A binder to the stanniocalcin-like protein of Mytilus faces a mixed chemical problem. The site is largely helical and rich in aromatic side chains, with acidic and other polar groups among them. Covering the rings can release ordered water, but a polar group buried without a partner carries a cost, and each side chain must fit without straining the backbone that holds it.

Target sequence: MTPLRYNMQDVRSECTDWAHNGTCDFYDCFEQRFPCGSSGYALGYGGKYCRKFQQPQFRSLFNAAGQVFLDKMSKCEMDAVLPFYEQQSITCSAEYDMVFKHQEDCYIQSGYCDVVLE

The starting binder was a nanobody of 121 residues, with three binding loops (CDR1, CDR2 and CDR3) on a supporting framework. Numbering is sequential along each chain and follows no antibody scheme.

Starting binder: QVQLVESGGGLVQAGGSLRLSCAASGFTVSNVDTHWYRQAPGKEREWVAAIMANSDDTHYADSVKGRFTISRDNAKNTVYLQMNSLKPEDTAVYYCNVMILSVSEPFGYYWGQGTQVTVSS

Co-folded model of the target and the binder:
Amino acid sequence: MTPLRYNMQDVRSECTDWAHNGTCDFYDCFEQRFPCGSSGYALGYGGKYCRKFQQPQFRSLFNAAGQVFLDKMSKCEMDAVLPFYEQQSITCSAEYDMVFKHQEDCYIQSGYCDVVLE
Amino acid sequence: QVQLVESGGGLVQAGGSLRLSCAASGFTVSNVDTHWYRQAPGKEREWVAAIMANSDDTHYADSVKGRFTISRDNAKNTVYLQMNSLKPEDTAVYYCNVMILSVSEPFGYYWGQGTQVTVSS
């Protein structure tokens, strides 16, 4: 049986607002509530890609549709894990499973087809 | 011209082993995250395992943890899924998948055609 992680901090409305707005600081809140470590989803994947997608030098390599895609992908990923943030306990592996199960849907919903230009 | 080709599937008895291969072309496999998914008839596609870009970090679904091992051979540009202690519920078509979010590789979301794994009781 995979070990459970119990919350170390309460759910904070500021953090859920960040997820709602696509703000990468949500992943720091997630990690503080459920410390899964640097190889866990929040720090090692979700937060990493969210912050990369917000870097001006990375974004400048994409056209307008590509930049919209980056923002929508970040939001879609946060929406997938927000229910986990709100639970009293989780398994650190379940976060990865949930995200990767929905990864294709996020990719499509975020406008992937409009980005494959230039 | 990105292509993923799975191979190594087949019929095997419960408790047996198979190694699946995902041969990649058109990009450098170590530069992207690579995933295995599977889909059994009448079920939704489920995530199985991932190996992360430029690292040895691997992640597994709880249903396969301890039995399956994902690995990468950069010289052959190939990702593997070693499946041990196979069970009838592992019966599915197995797909490899990459999401290329880099500008140094062909940007896109790519699937292979899949390879059938059938585990008899």
């Amino acid at each position: 049986m995979t070990p459970l992680r119990y919350n170390m901090q309460d759910v904070r409305s500021e953090c859920t607002d960040w997820a709602h707005n696509g703000t990468c600081d949500f992943y720091d809140c997630f990690e503080q509530r459920f410390p899964c470590g640097s190889s866990g989803y929040a720090l090692g994947y979700g937060g990493k890609y969210c912050r990369k997608f917000q870097q001006p030098q990375f974004r400048s390599l994409f056209n307008a549709a590509g930049q919209v895609f980056l923002d929508k992908m970040s939001k879609c990923e946060m929406d997938a894990v927000l229910p986990f943030y709100e639970q009293q306990s989780i398994t650190c592996s379940a976060e990865y499973d949930m995200v990767f199960k929905h990864q294709e849907d996020c990719y499509i919903q975020s406008g992937y087809c409009d980005v494959v230009l230039e | 011209q990105v292509q993923l080709v799975e191979s190594g599937g087949g019929l095997v008895q419960a408790g047996g082993s198979l190694r699946l291969s995902c041969a990649a072309s058109g990009f450098t496999v170590s530069n992207v995250d690579t995933h295995w998914y599977r889909q059994a008839p009448g079920k939704e596609r489920e995530w199985v395992a991932a190996i992360m870009a430029n690292s040895d970090d691997t992640h597994y679904a709880d249903s396969v943890k301890g039995r399956f091992t994902i690995s990468r051979d950069n010289a052959k540009n190939t990702v593997y899924l070693q499946m041990n202690s196979l069970k009838p519920e592992d019966t599915a078509v197995y797909y490899c998948n990459v999401m290329i979010l880099s500008v140094s590789e062909p940007f896109g979301y790519y699937w292979g055609q899949g390879t059938q794994v059938t585990v008899s009781s």

All structures and outcomes here came from computational prediction, and real binding may differ. Each design was made from the running best, initially the starting binder, and compared with it. Edited positions always belong to the binder.

## Design 1: position 109

The first edit was Y to V at position 109, in CDR3. The tyrosine lay against target E104 and Y107, with hydrogen bonds to the backbone of E104 and, through its own backbone, to Y107. The edit was predicted to be tolerated, with no clear gain, and was not kept. Valine gave up those bonds and rested against target Y107 and Y112. Nonpolar contact may have made up for the loss.

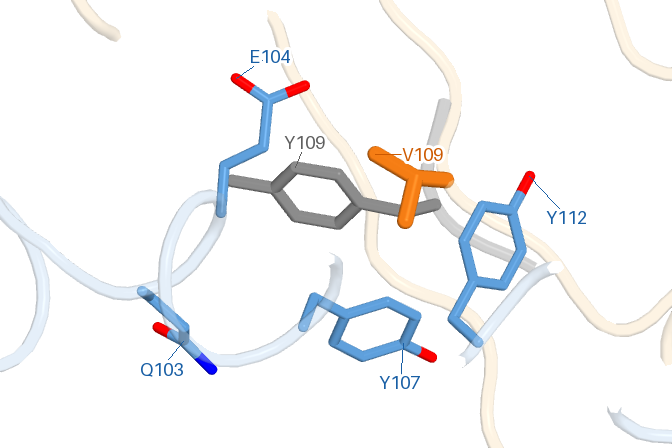
Y to V at position 109 near target E104, Y107 and Y112, with the old side chain gray, the new one orange and target residues blue, as in the other close-ups. Each close-up shows one of several predicted models, with close polar atoms joined by dashes; only those that persist from model to model count as bonds in the text.

## Design 2: position 101

L to E at position 101 replaced a CDR3 leucine that touched target F53 and F69. This was predicted to be damaging, and leucine stayed. Glutamate reached only F53. A carboxylate is costly to strip of water, and phenylalanine rings probably offered little in return.

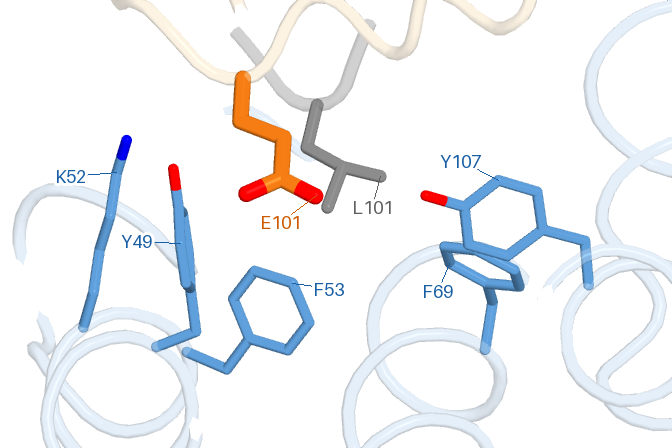
L to E at position 101, with target F53, F69 and Y107.

## Design 3: position 109

Y to F at position 109 removed the hydroxyl from the tyrosine beside target E104 and Y107. The prediction was that this would be tolerated, leaving the running best unchanged. Phenylalanine contacted target Q103, E104 and Y107 without hydrogen bonding. As with valine, the bonds at this position appeared dispensable.

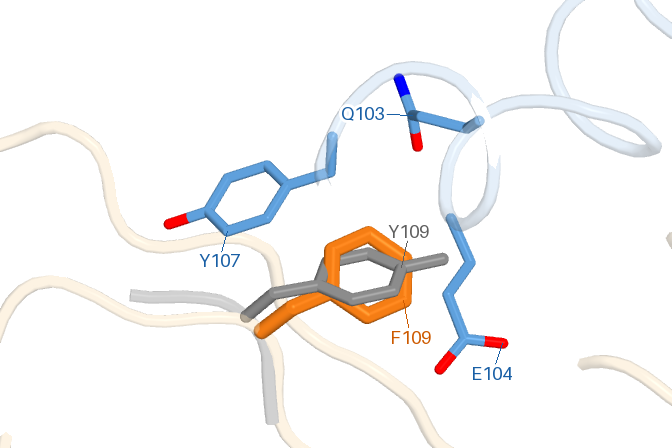
Y to F at position 109, with target Q103, E104 and Y107.

## Design 4: positions 33 and 99

D to Y at position 33 was paired with M to L at position 99. The aspartate, in CDR1, hydrogen-bonded to target Y49; the methionine, in CDR3, touched target M73, Q103 and Y107. Together the edits were predicted to be severely damaging, and both were discarded. Tyrosine kept a bond to Y49 and added contact with target Y45, while leucine retained only Y107. Branched leucine may have lacked methionine's reach, but either edit could have been responsible.

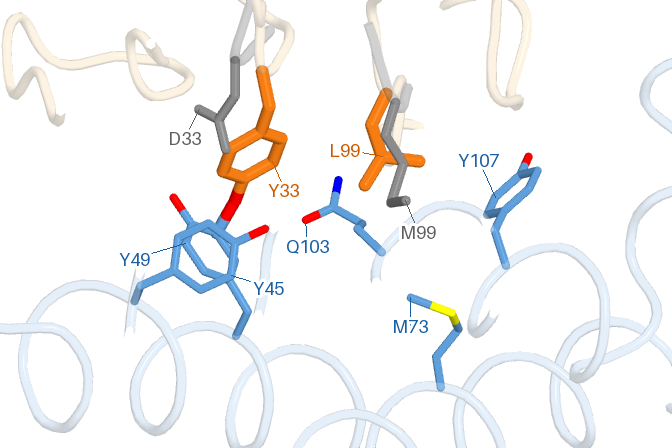
D to Y at position 33 and M to L at position 99, with target Y45, Y49, M73, Q103 and Y107.

## Design 5: position 59

In CDR2, H to F at position 59 altered a residue lying against target Y96. The exchange was predicted to be tolerated but brought no advantage, so histidine remained. Phenylalanine met the same tyrosine, suggesting that either flat ring could serve.

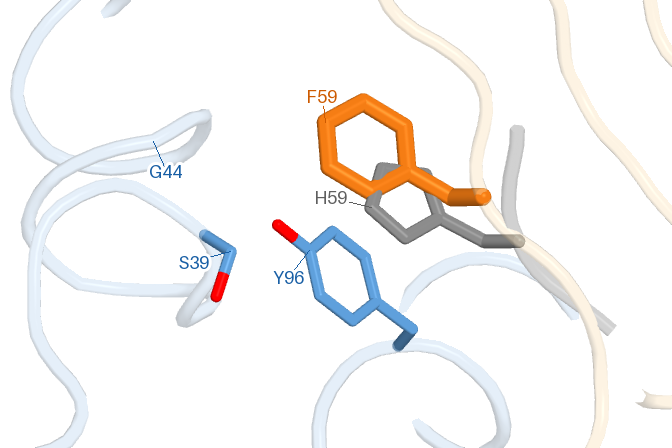
H to F at position 59, with target S39, G44 and Y96.

## Design 6: position 108

G to F at position 108 added a side chain to a CDR3 residue whose backbone hydrogen-bonded to target Y107. The edit was dropped, having been predicted to be damaging. The ring only grazed target Y112 and V116. The backbone bond disappeared, as did that of binder Y109, and binder M99 lost target M73 and Q103. The added bulk seemed to disturb the loop.

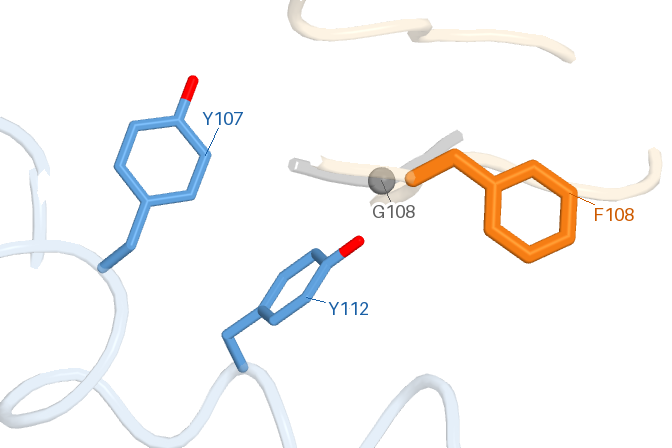
G to F at position 108, with target Y107 and Y112.

## Design 7: position 108

G to A at position 108 added just a methyl group to the same glycine, still bonded to target Y107. This was predicted to be severely damaging, and glycine was retained. The binder could not be placed reliably on the target. Glycine permits backbone angles that other residues disfavor, which might explain why both replacements suffered, though not why the smaller fared worse.

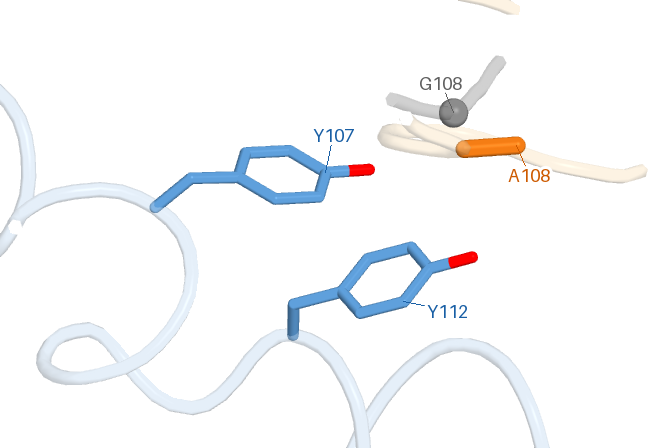
G to A at position 108, with target Y107 and Y112.

## Design 8: position 35

H to W at position 35 enlarged a CDR1 residue that touched target F100. Tryptophan was predicted to be tolerated, about level with the running best, and was not adopted. It reached target Y45 and Q103 as well as F100, while binder Y109 lost its backbone bond. There was apparently room for a larger ring but no net reward.

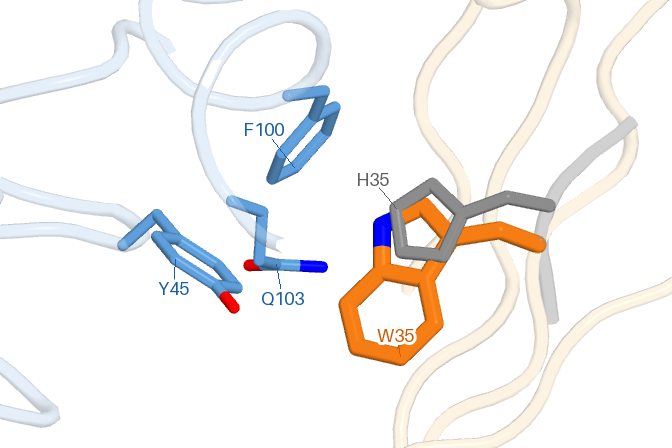
H to W at position 35, with target Y45, F100 and Q103.

## Design 9: positions 101 and 109

This design combined L to V at position 101 with Y to V at position 109. The leucine touched target F53 and F69, and the tyrosine bonded to target E104 and Y107. The pair was predicted to be advantageous and became the running best. Binder V101 kept both phenylalanines and added target Y107, while V109 lay against E104 and Y107. Binder M99 exchanged target M73 for E104. Since the edit at 109 had been neutral alone, the gain probably came from V101 or from the combination, perhaps through a closer fit among the rings.

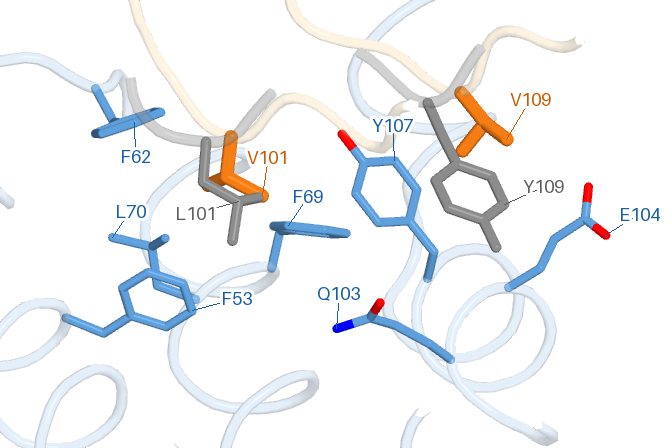
L to V at position 101 and Y to V at position 109, with target F53, F69, E104 and Y107.

## Design 10: positions 99 and 108

M to L at position 99 came with G to D at position 108. The methionine contacted target Q103, E104 and Y107, and the glycine backbone bonded to Y107. A severely damaging effect was predicted, and neither edit survived. No dependable binding arrangement emerged. Losing glycine had been costly before and might have sufficed here, although leucine's share could not be separated.

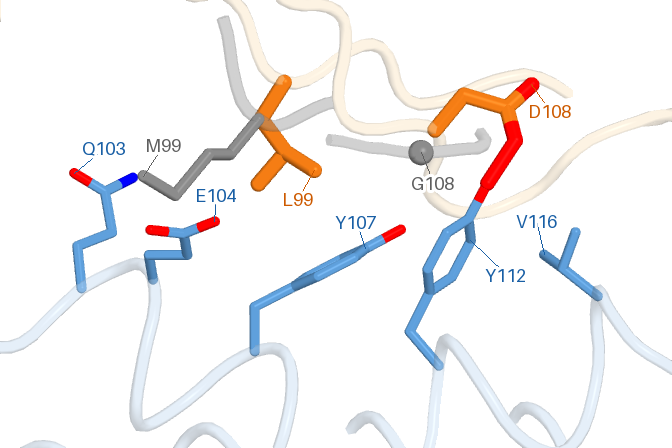
M to L at position 99 and G to D at position 108, with target Q103, E104, Y107 and Y112.

## Design 11: position 52

M to F at position 52 changed a CDR2 residue that touched target Y45. This edit was predicted to be advantageous and was carried into the running best. Phenylalanine kept Y45 and also met target Y96 and F100, and binder K65 gained a hydrogen bond to target T2. A broad, rigid ring probably filled the space among these aromatic residues better than a flexible chain.

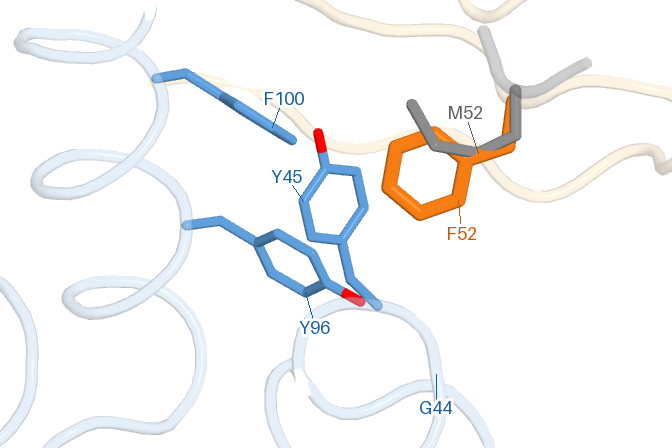
M to F at position 52, with target Y45, Y96 and F100.

## Design 12: positions 99 and 101

M to L at position 99 was combined with V to L at position 101. The methionine touched target Q103, E104 and Y107, with a backbone bond to Y107; the valine touched target F53, F58, F69 and Y107. The combination was predicted to be damaging and was set aside. Binder L99 lost E104 and the bond, while L101 lost F58 and F69. Both leucines stayed nonpolar, so shape was the likelier problem, though their effects were not separated.

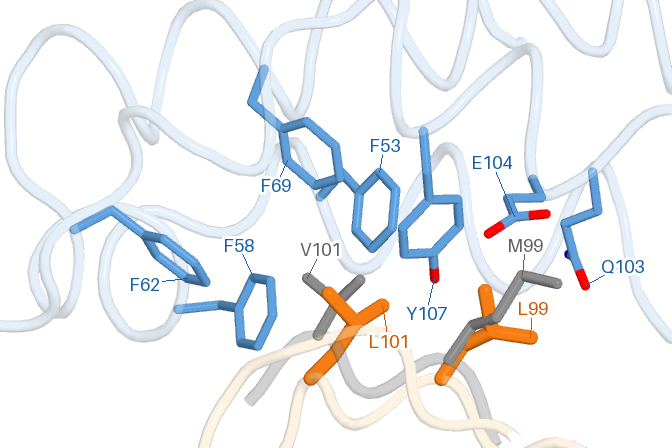
M to L at position 99 and V to L at position 101, with target F53, F58, F69, E104 and Y107.

## Design 13: positions 99 and 107

The edits were M to F at position 99 and F to M at position 107, both in CDR3. The methionine lay along target Q103, E104 and Y107, and the phenylalanine contacted target F62, F69, Y112, V115 and V116. Predicted to be damaging, the pair was not retained. Binder F99 kept the same neighbors but lost its backbone bond to target Y107, and M107 lost F62 and V116. The contacts did not show which edit mattered more.

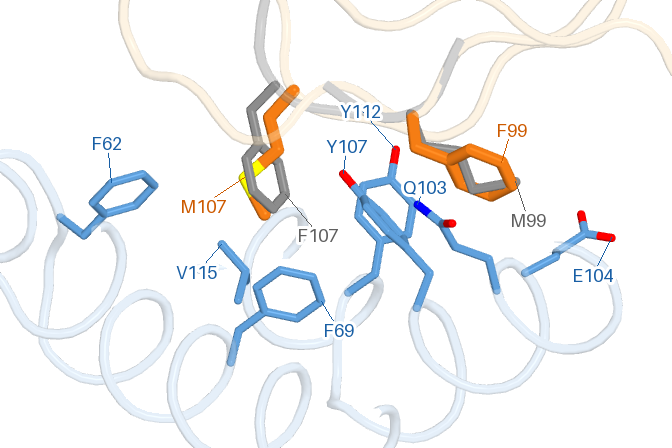
M to F at position 99 and F to M at position 107, with target F62, F69, Y107, Y112 and V115.

## Design 14: positions 107 and 109

F to I at position 107 accompanied V to T at position 109. The phenylalanine occupied the patch around target F62, F69 and V115, and the valine touched target E104, Y107 and Y112. This too was predicted to be damaging, so the running best stood. Isoleucine contacted only target L117; threonine gained a hydrogen bond to E104 but lost Y107. The new bond may not have repaid the lost nonpolar contact, though neither edit was tested alone.

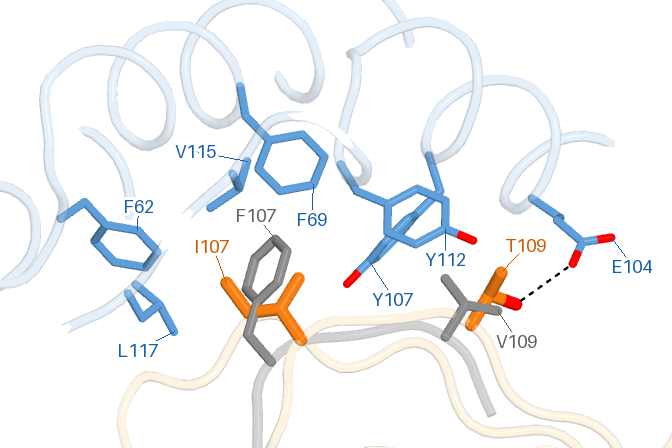
F to I at position 107 and V to T at position 109, with target F62, F69, E104, Y107 and L117.

## Design 15: positions 33 and 102

D to S at position 33 was joined by S to Y at position 102. The aspartate bonded to target Y49, whereas the CDR3 serine had no consistent target partner. The edits were predicted to be severely damaging and were abandoned. The modelled complex was too uncertain to interpret. Loss of the aspartate's bond or crowding by the new tyrosine could have contributed.

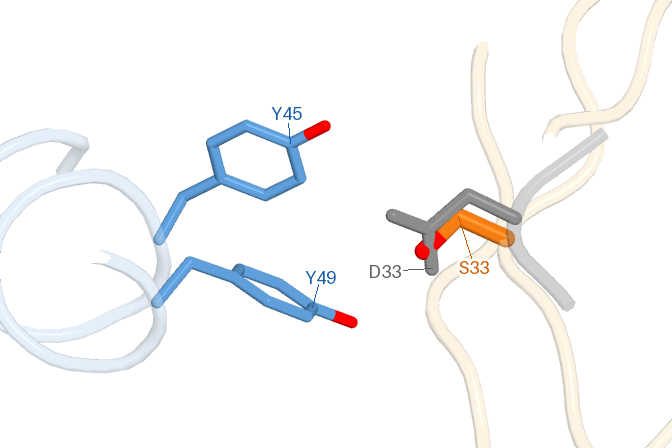
D to S at position 33, with target Y45 and Y49.

## Design 16: positions 101 and 108

Next came V to M at position 101 and G to Y at position 108. The valine sat among target F53, F58, F69 and Y107, and the glycine now just brushed target V116. Their joint replacement was predicted to be severely damaging and went no further. Methionine touched only F58, tyrosine met target V115, and binder M99 lost target Q103, E104 and its backbone bond. Such widespread losses suggested a displaced CDR3, to which either edit could have contributed.

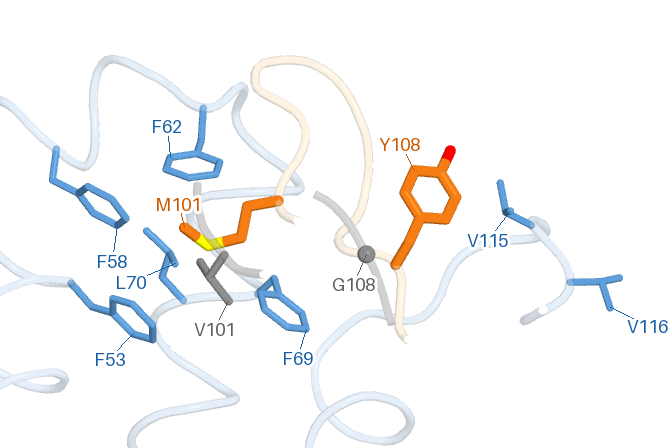
V to M at position 101 and G to Y at position 108, with target F53, F58, F69, V115 and V116.

## Design 17: position 107

F to V at position 107 shrank the residue contacting target F62, F69, Y112, V115 and V116. The prediction was advantageous, and this design became the running best. Valine touched only V115. Binder V103 gained target F58, while binder V101 lost target Y107 and binder K65 lost target T2. The contacts did not readily explain the gain; a compact side chain may have let the loop settle more comfortably.

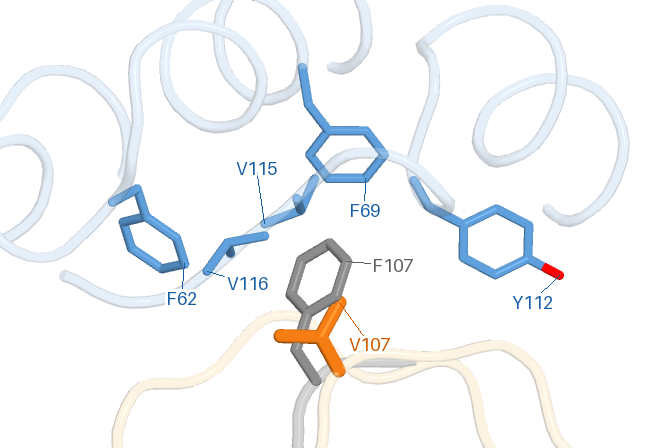
F to V at position 107, with target F62, F69, Y112, V115 and V116.

## Design 18: positions 100 and 109

I to V at position 100 was made with V to K at position 109. The CDR3 isoleucine only skimmed target Y107, while the valine touched target E104, Y107 and Y112. The pair was predicted to be severely damaging and was rejected. Lysine formed a salt bridge with E104 and reached target I108 but lost Y112. Binder V100 gained a backbone bond to Y107 as binder M99 lost its own, and binder E44 paired with target K101. The salt bridges may not have repaid the cost of removing charges from water, but the edit at 100 could also have mattered.

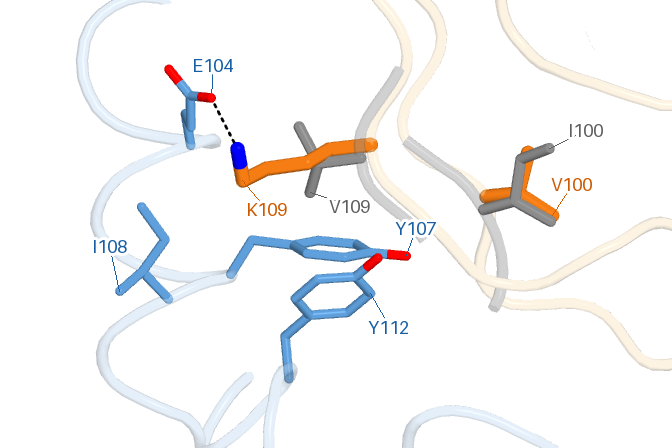
I to V at position 100 and V to K at position 109, with target E104, Y107, I108 and Y112.

## Design 19: position 107

V to K at position 107 replaced the valine resting against target V115. Lysine was predicted to be severely damaging, so valine remained. It touched target Y112 and V115 without finding an acidic partner. Backbone bonds to target Y107 shifted from binder M99 to I100 and G108, and binder V103 lost target F58. An unpaired charge on a nonpolar patch was a likely cause.

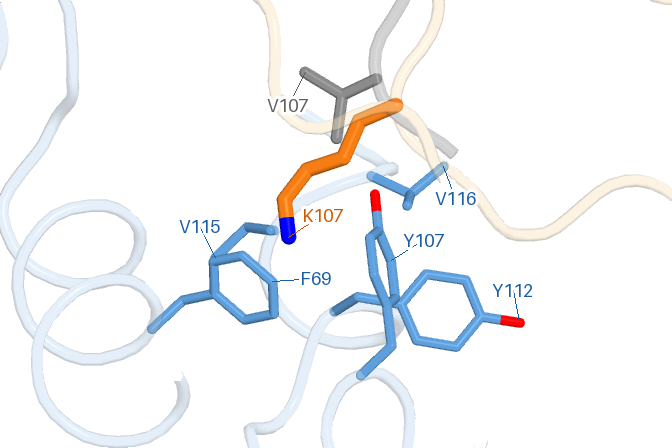
V to K at position 107, with target F69, Y107, Y112, V115 and V116.

## What the target wants

The overall best was design 17, carrying M to F at position 52, L to V at position 101, F to V at position 107 and Y to V at position 109. It was predicted to be strongly advantageous relative to the starting binder, and its interface was modelled with confidence.

Final binder: QVQLVESGGGLVQAGGSLRLSCAASGFTVSNVDTHWYRQAPGKEREWVAAIFANSDDTHYADSVKGRFTISRDNAKNTVYLQMNSLKPEDTAVYYCNVMIVSVSEPVGVYWGQGTQVTVSS

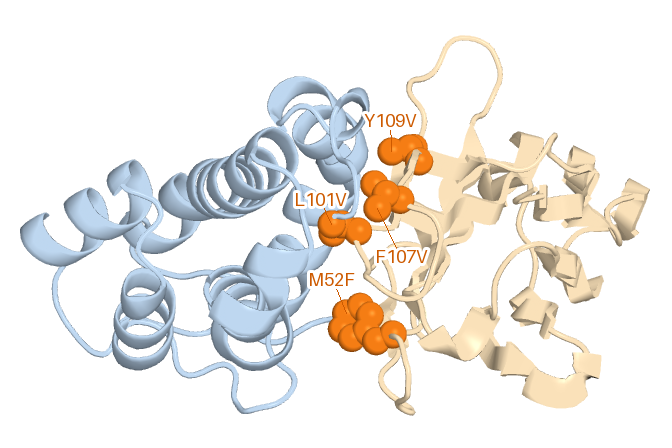
The whole final complex, with the target pale blue, the binder pale orange and side chains that differ from the start shown as orange spheres.

The predictions favored aromatic side chains around target Y45, Y96 and F100. Phenylalanine at binder position 52 reached across this cluster, supported by H35, Y37, W47 and H59. Other rings were tolerated at 35 and 59. Hydrogen bonds joined binder D33 to target Y49, D62 to target T2 and S93, and W111 to target E104, although their individual worth was not tested.

In CDR3, the predictions favored compact nonpolar residues. Binder V101 lay against target F53, F62 and F69, V103 against F58 and L61, and V107 against V115. Position 109, beside target E104 and Y107, accepted valine, phenylalanine or tyrosine. Methionine at 99 appeared worth keeping along target Q103, E104 and Y107, though it was only ever replaced alongside another edit.

The changes to avoid, according to the predictions, were any of the tested replacements of binder G108, an acid at 101 and a lysine at 107. More contacts or a new salt bridge did not ensure a better design; the predictions appeared to favor side chains that suited the target's nonpolar surface and let CDR3 lie comfortably against it.